# Mutating a minibinder against a Bacteroidia HPt domain-containing protein

The target was an HPt domain-containing protein from Bacteroidia, and the sequence used may represent a single domain. The site lay mainly on its helices, where small and hydrophobic residues sat among charged ones, facing the strands of a 72-residue minibinder.

Target sequence: MLAEIKKQFYNDTLRELEGINGKLSAEELPVNEHAVIAEKIFTISHQISGTGPMLGFNSSSVLSRKLEKTFYHIRSGEREITPQLLWQTKRAIEAIIKAISEENSQKEF

Starting binder: METIEEIMERLAEEAIEELGDADSYEIEITLKENFGFLLVTAYDEDGDEEAIFVALYSVKENEVDEFVILLN

Predicted complex (target, then binder):
Amino acid sequence: MLAEIKKQFYNDTLRELEGINGKLSAEELPVNEHAVIAEKIFTISHQISGTGPMLGFNSSSVLSRKLEKTFYHIRSGEREITPQLLWQTKRAIEAIIKAISEENSQKEF
Amino acid sequence: METIEEIMERLAEEAIEELGDADSYEIEITLKENFGFLLVTAYDEDGDEEAIFVALYSVKENEVDEFVILLN
Repeated sequence: MLAEIKKQFYNDTLRELEGINGKLSAEELPVNEHAVIAEKIFTISHQISGTGPMLGFNSSSVLSRKLEKTFYHIRSGEREITPQLLWQTKRAIEAIIKAISEENSQKEF
Repeated sequence: METIEEIMERLAEEAIEELGDADSYEIEITLKENFGFLLVTAYDEDGDEEAIFVALYSVKENEVDEFVILLN
């Protein structure tokens, strides 16, 4: 029931985050892929920030909300994707992965 | 030796110094048996988030991973 929903959410979310992290680790991220990766980052960040707190993923959700806001501004054209932003985003995603993994191992009572 | 609480408080002080001349700050600390999580958000005078400081502390490894994200 809730534990099964949490397990499914965790597995799906981790898979998506690791996929994004892999693309951000590439030596070259082609400019024509920036919009696609930005949409993926926004989408997963929105999902974590919205659903995560209900399932006990509080720290990862708070950080995801910050990432969601950043990529909202990228989608609106208020901010551009730069090498610095990509590096900061990779660090944030790694931190979300760490936090969600620690939160997933939390005992449910 | 520092307790996890003392470590996280020191990291919060470092975060405020690192984030500089913000109008206000919001501090969130989460402590678990094996890790600490710190998030400090700096706000400008309009109430918009301008930067965050993130720190994760591993109890078992006694290591801190920390960084800043600029939001504006």

All structures were modelled, so every effect on binding is a prediction rather than a measurement.

## Step 1: E49V and L56K

The binder's loop residue Glu49 formed salt bridges with target Lys66 and Lys69, while Leu56, on strand 3, rested against target Ala95 and Lys98. With both mutated, predicted binding was weaker, and the starting design remained the current lead. The variant could not be placed reliably. Lost salt bridges or repulsion from target Lys98 may have contributed.

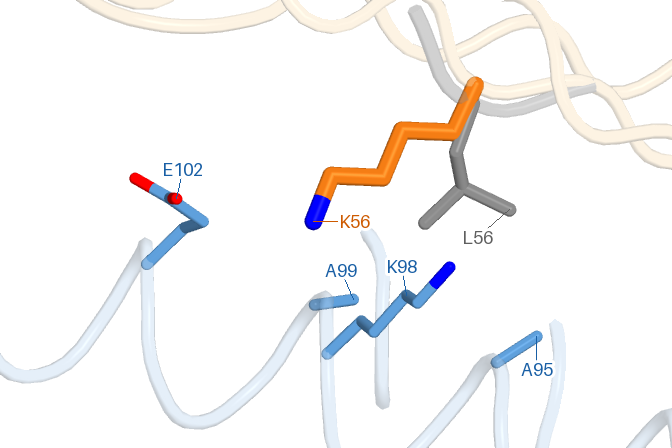
L56K, overlaid on the earlier pose near target Ala95, Lys98, Ala99 and Glu102, with the old side chain gray, the new one orange and target residues blue. Dashes in these pictures mark polar contacts in a single prediction; the text follows the consensus of the predictions, so the two can differ.

## Step 2: L56Q

Binder Leu56, lying against target Ala95 and Lys98, became glutamine. The predicted effect was positive, and L56Q was carried forward. Gln56 kept both contacts and hydrogen-bonded to the Ala95 backbone. That bond probably explained the gain, which came despite binder Asp65 losing its salt bridge to target Lys98.

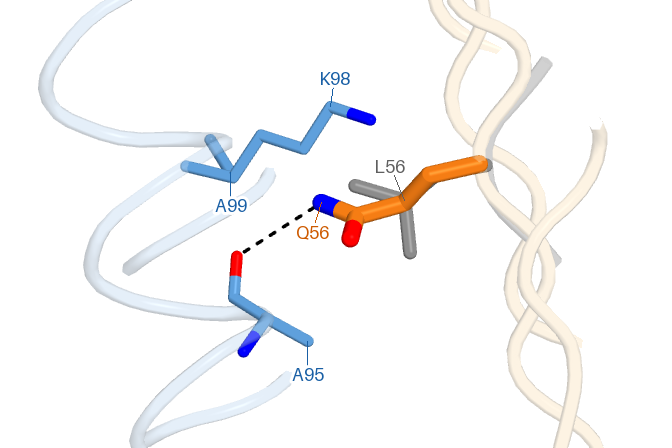
L56Q beside target Ala95, Lys98 and Ala99.

## Step 3: V54Y

Tyrosine replaced Val54, a strand 3 residue touching target Leu63. The mutation was predicted to be highly damaging and was dropped. Tyr54 reached target Leu63 and Ala95, but binder Gln56 lost its hydrogen bond and packing with Ala95, suggesting that the ring crowded its neighbour.

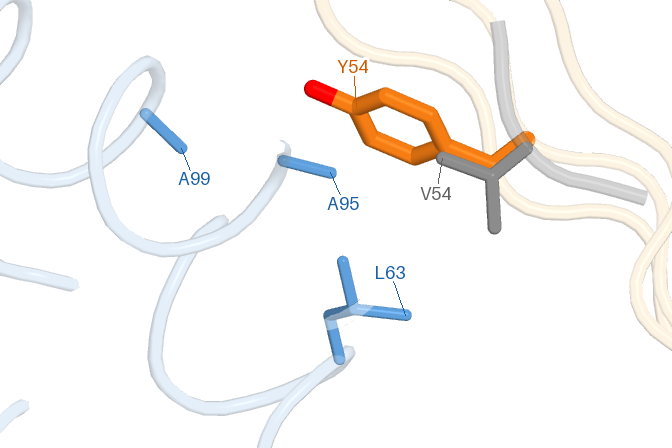
V54Y with target Leu63, Ala95 and Ala99.

## Step 4: F35Y and S58D

Phe35, on strand 2, covered target Lys98, Ala99 and Glu102, while Ser58, on strand 3, only grazed Lys98. Together the mutations were computed to be favorable, and both entered the current lead. Tyr35 contacted target Ala99 and Glu102, and Asp58 formed a salt bridge with Lys98, though close to the like-charged Glu102. The new charge pair may have helped, but neither mutation was tested alone.

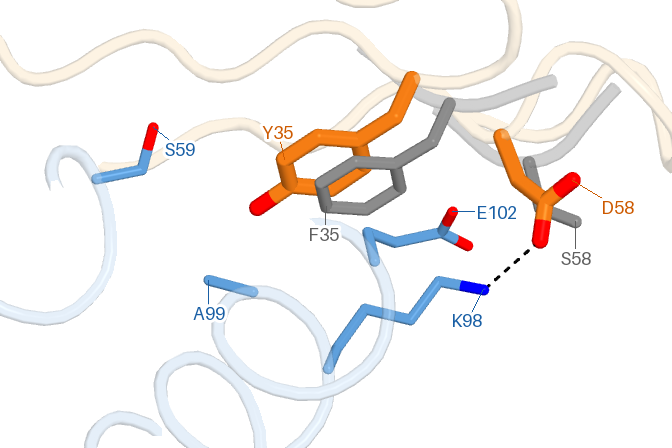
F35Y and S58D among target Ser59, Lys98, Ala99 and Glu102.

## Step 5: V54T

Binder Val54, in contact with target Leu63, was exchanged for the similarly shaped threonine. Predicted binding was much weaker, so valine stayed. Thr54 made no lasting target contact, probably because a hydroxyl suited the leucine surface less well than a methyl group.

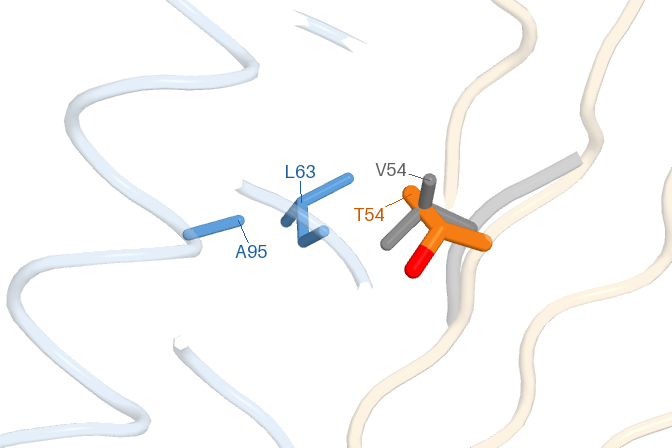
V54T near target Leu63 and Ala95.

## Step 6: F67W

Phe67, on strand 4, lay across target Arg91, Ala92 and Ala95. Tryptophan here had a strongly negative predicted effect and was discarded. It kept Arg91 and Ala95 but lost Ala92. Binder Glu66 also lost its backbone hydrogen bond to target Arg91, and binder Val54 left target Leu63. The larger ring may have lifted the sheet off the helices.

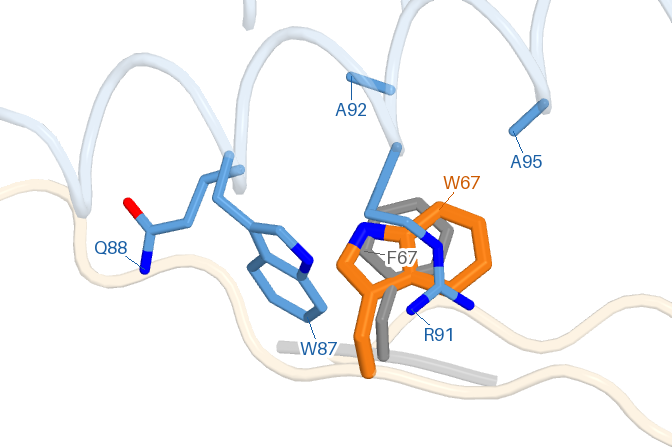
F67W facing target Trp87, Gln88, Arg91, Ala92 and Ala95.

## Step 7: F37Y

This mutation added a hydroxyl to Phe37, which sat on strand 2 against target Ser59 and Leu63. It was computed to be very unfavorable and was not kept. Tyr37 retained both partners, but binder Val54 lost Leu63. The contacts explained little, though the hydroxyl may have fitted poorly between the chains.

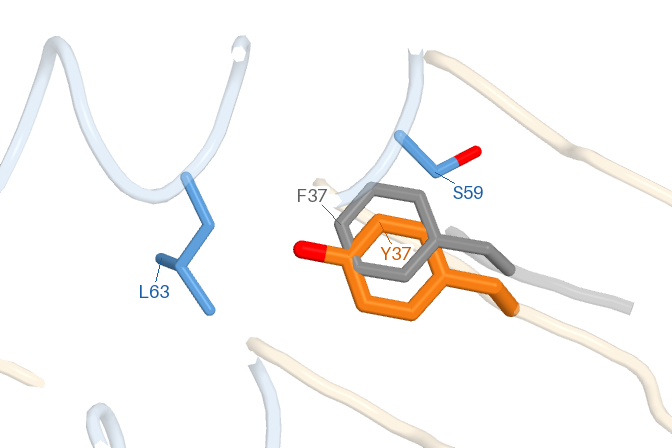
F37Y next to target Ser59 and Leu63.

## Step 8: Q56W

Tryptophan replaced binder Gln56, which touched target Ala95 and Lys98 and hydrogen-bonded to the Ala95 backbone. Predicted binding became far weaker, and the current lead stood. No dependable bound arrangement emerged, so excess bulk and loss of the amide were only plausible causes.

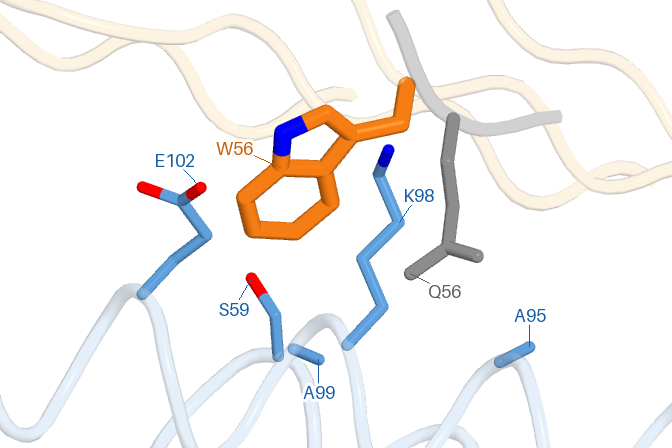
Q56W with target Ser59, Ala95, Lys98, Ala99 and Glu102.

## Step 9: E28F

Glu28, on strand 1, made only glancing contact with target Val62. Phenylalanine was predicted to be advantageous and joined the current lead. Its ring settled against target Asn58, Ser59 and Val62, probably burying surface that the charged glutamate had covered poorly.

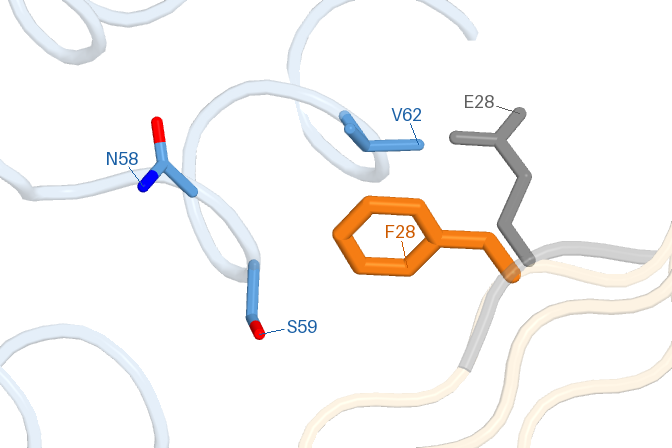
E28F alongside target Asn58, Ser59 and Val62.

## Step 10: D65T

Asp65, on strand 4, formed a salt bridge with target Arg91. Threonine left predicted binding essentially unchanged and was not adopted. Thr65 had no persistent target contact, while binder Asp58 gained packing against target Lys98. The Arg91 salt bridge apparently contributed little.

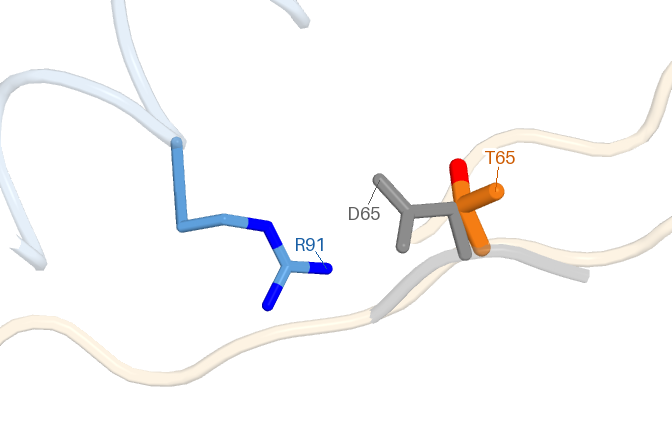
D65T near target Arg91.

## Step 11: D58W

Binder Asp58, the salt-bridge partner of target Lys98, became tryptophan. The mutation was predicted to be tolerated without benefit, so aspartate remained. Trp58 leaned on Lys98 and hydrogen-bonded to target Glu102, but binder Tyr35 lost its contacts with target Lys98 and Ala99. Gains and losses may have cancelled.

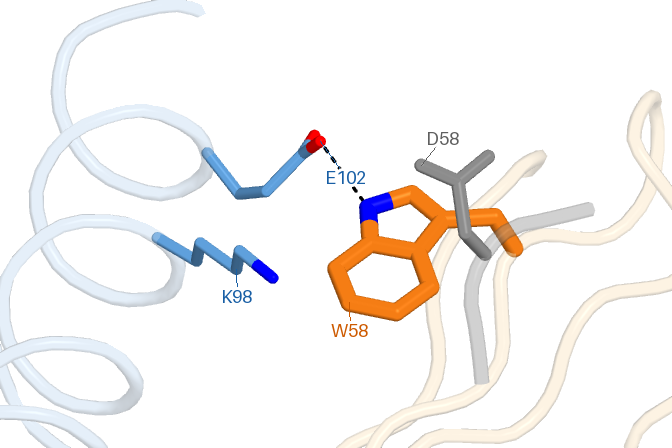
D58W beside target Lys98 and Glu102.

## Step 12: Y35K

Lysine replaced binder Tyr35, whose ring spanned target Lys98, Ala99 and Glu102. The predicted effect was negative, and tyrosine was retained. Lys35 contacted only Glu102, forming a salt bridge, while binder Asp58 lost its bridge to Lys98. The new charge pair seemingly could not make up for these losses.

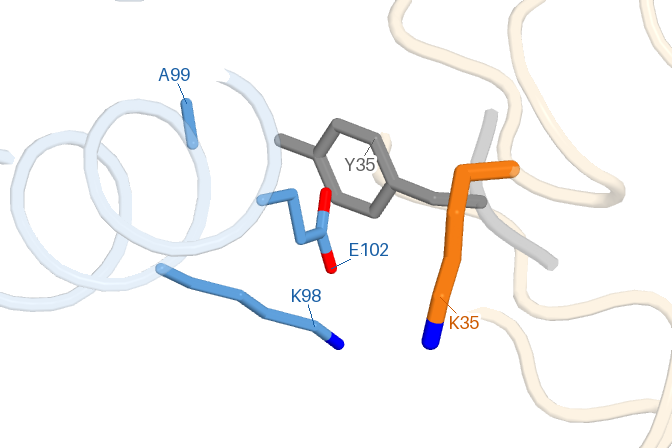
Y35K with target Lys98, Ala99 and Glu102.

## Step 13: F37H and E66Q

Binder Phe37 touched target Ser59 and Leu63, and Glu66, on strand 4, made a backbone hydrogen bond to target Arg91. The pair was computed to be strongly unfavorable and was dropped. Gln66 preserved the backbone bond. His37 hydrogen-bonded to target Ser59 and Glu102 and reached Ala99, but left Leu63, while binder Thr30 lost its bond to Ser59. Poorer hydrophobic packing was a likely cause, although removing the Glu66 charge could also have mattered.

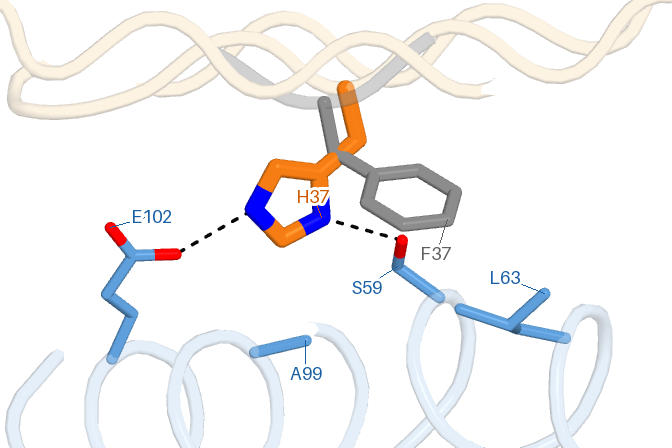
F37H among target Ser59, Leu63, Ala99 and Glu102.

## Step 14: K32S and Q56W

Lys32, on strand 1, lay along target Glu103 and Gln106, while binder Gln56 engaged target Ala95 and Lys98. With both replaced, predicted binding was much weaker, and neither mutation was kept. Ser32 hydrogen-bonded to Gln106. Trp56 left Ala95 and covered target Lys98, Ala99 and Glu102, apparently displacing binder Tyr35 from the first two. Step 8 made tryptophan the likelier cause, with the role of K32S unresolved.

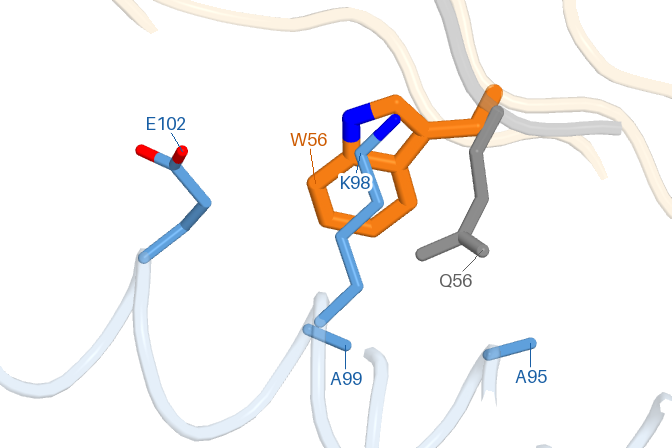
Q56W near target Ala95, Lys98, Ala99 and Glu102.

## Step 15: I69L

Ile69, on strand 4, rested against target Gln88. With leucine, predicted binding was stronger, and this variant became the current lead. Leu69 lightly brushed target Leu67, Thr70, Leu85 and Gln88. Binder Val68 gained a backbone hydrogen bond to Gln88 and binder Phe37 reached target Ala99, although binder Thr41 lost its bond to target Lys66. Moving the side-chain branch may have let the sheet sit better.

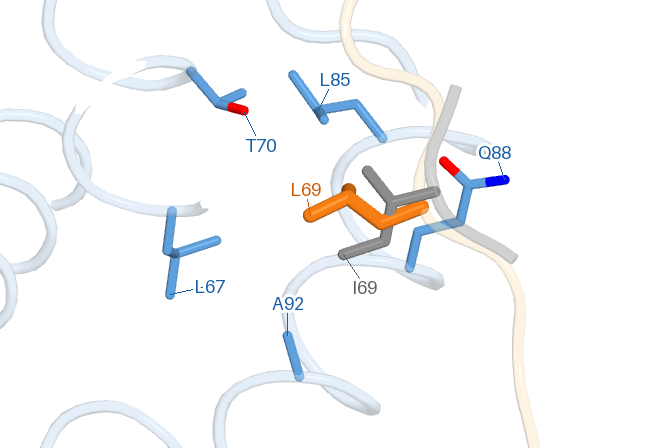
I69L with target Leu67, Thr70, Leu85, Gln88 and Ala92.

## Step 16: D65E

In the current lead, Asp65 scarcely reached target Arg91. Lengthening it to glutamate had a roughly neutral predicted effect, so aspartate stayed. Glu65 formed a salt bridge with Arg91, but as in step 10, this pairing seemed to matter little, perhaps because water competed for both charges.

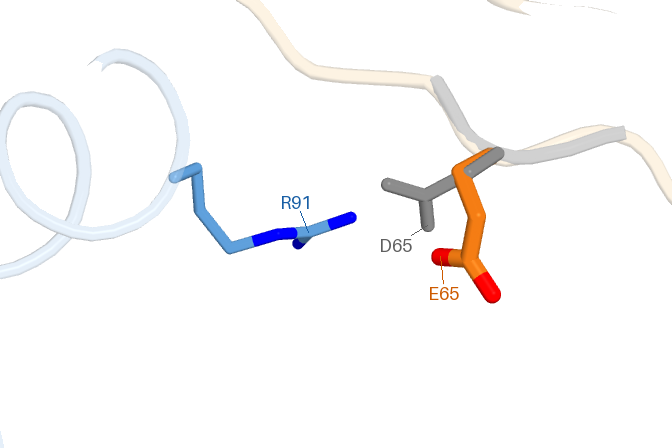
D65E beside target Arg91.

## The final design

The best design carried E28F, F35Y, L56Q, S58D and I69L. Its predicted binding was far stronger than that of the starting design, and its interface was modelled with confidence.

Final binder: METIEEIMERLAEEAIEELGDADSYEIFITLKENYGFLLVTAYDEDGDEEAIFVAQYDVKENEVDEFVLLLN

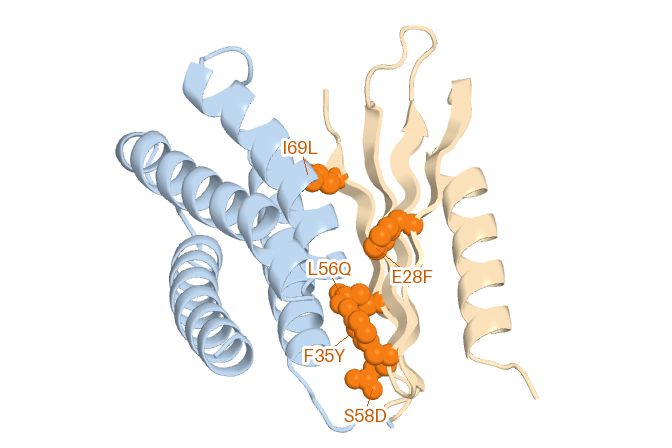
The final complex, with the target pale blue, the binder pale orange and side chains that differ from the start as orange spheres.

## What this target wants from a binder

The predictions favored a closely fitted hydrophobic centre: binder Phe37 and Val54 against target Leu63, and binder Phe67 across target Arg91, Ala92 and Ala95. Aromatic rings extended this surface, with binder Phe28 over target Ser59 and Val62, and binder Tyr35 over target Lys98, Ala99 and Glu102.

They also favored glutamine at binder position 56, bonded to the target Ala95 backbone, and leucine at 69, amid backbone hydrogen bonds from strand 4 to target Arg79, Gln88 and Arg91. Binder positions 58 and 65 tolerated losing their charge. Binder Glu49 paired with target Lys66 and Lys69, but its contribution was never isolated.

The predictions argued against larger rings at binder positions 54, 56 and 67, added polarity at 37 and 54, and trading the ring at 35 for a lysine salt bridge.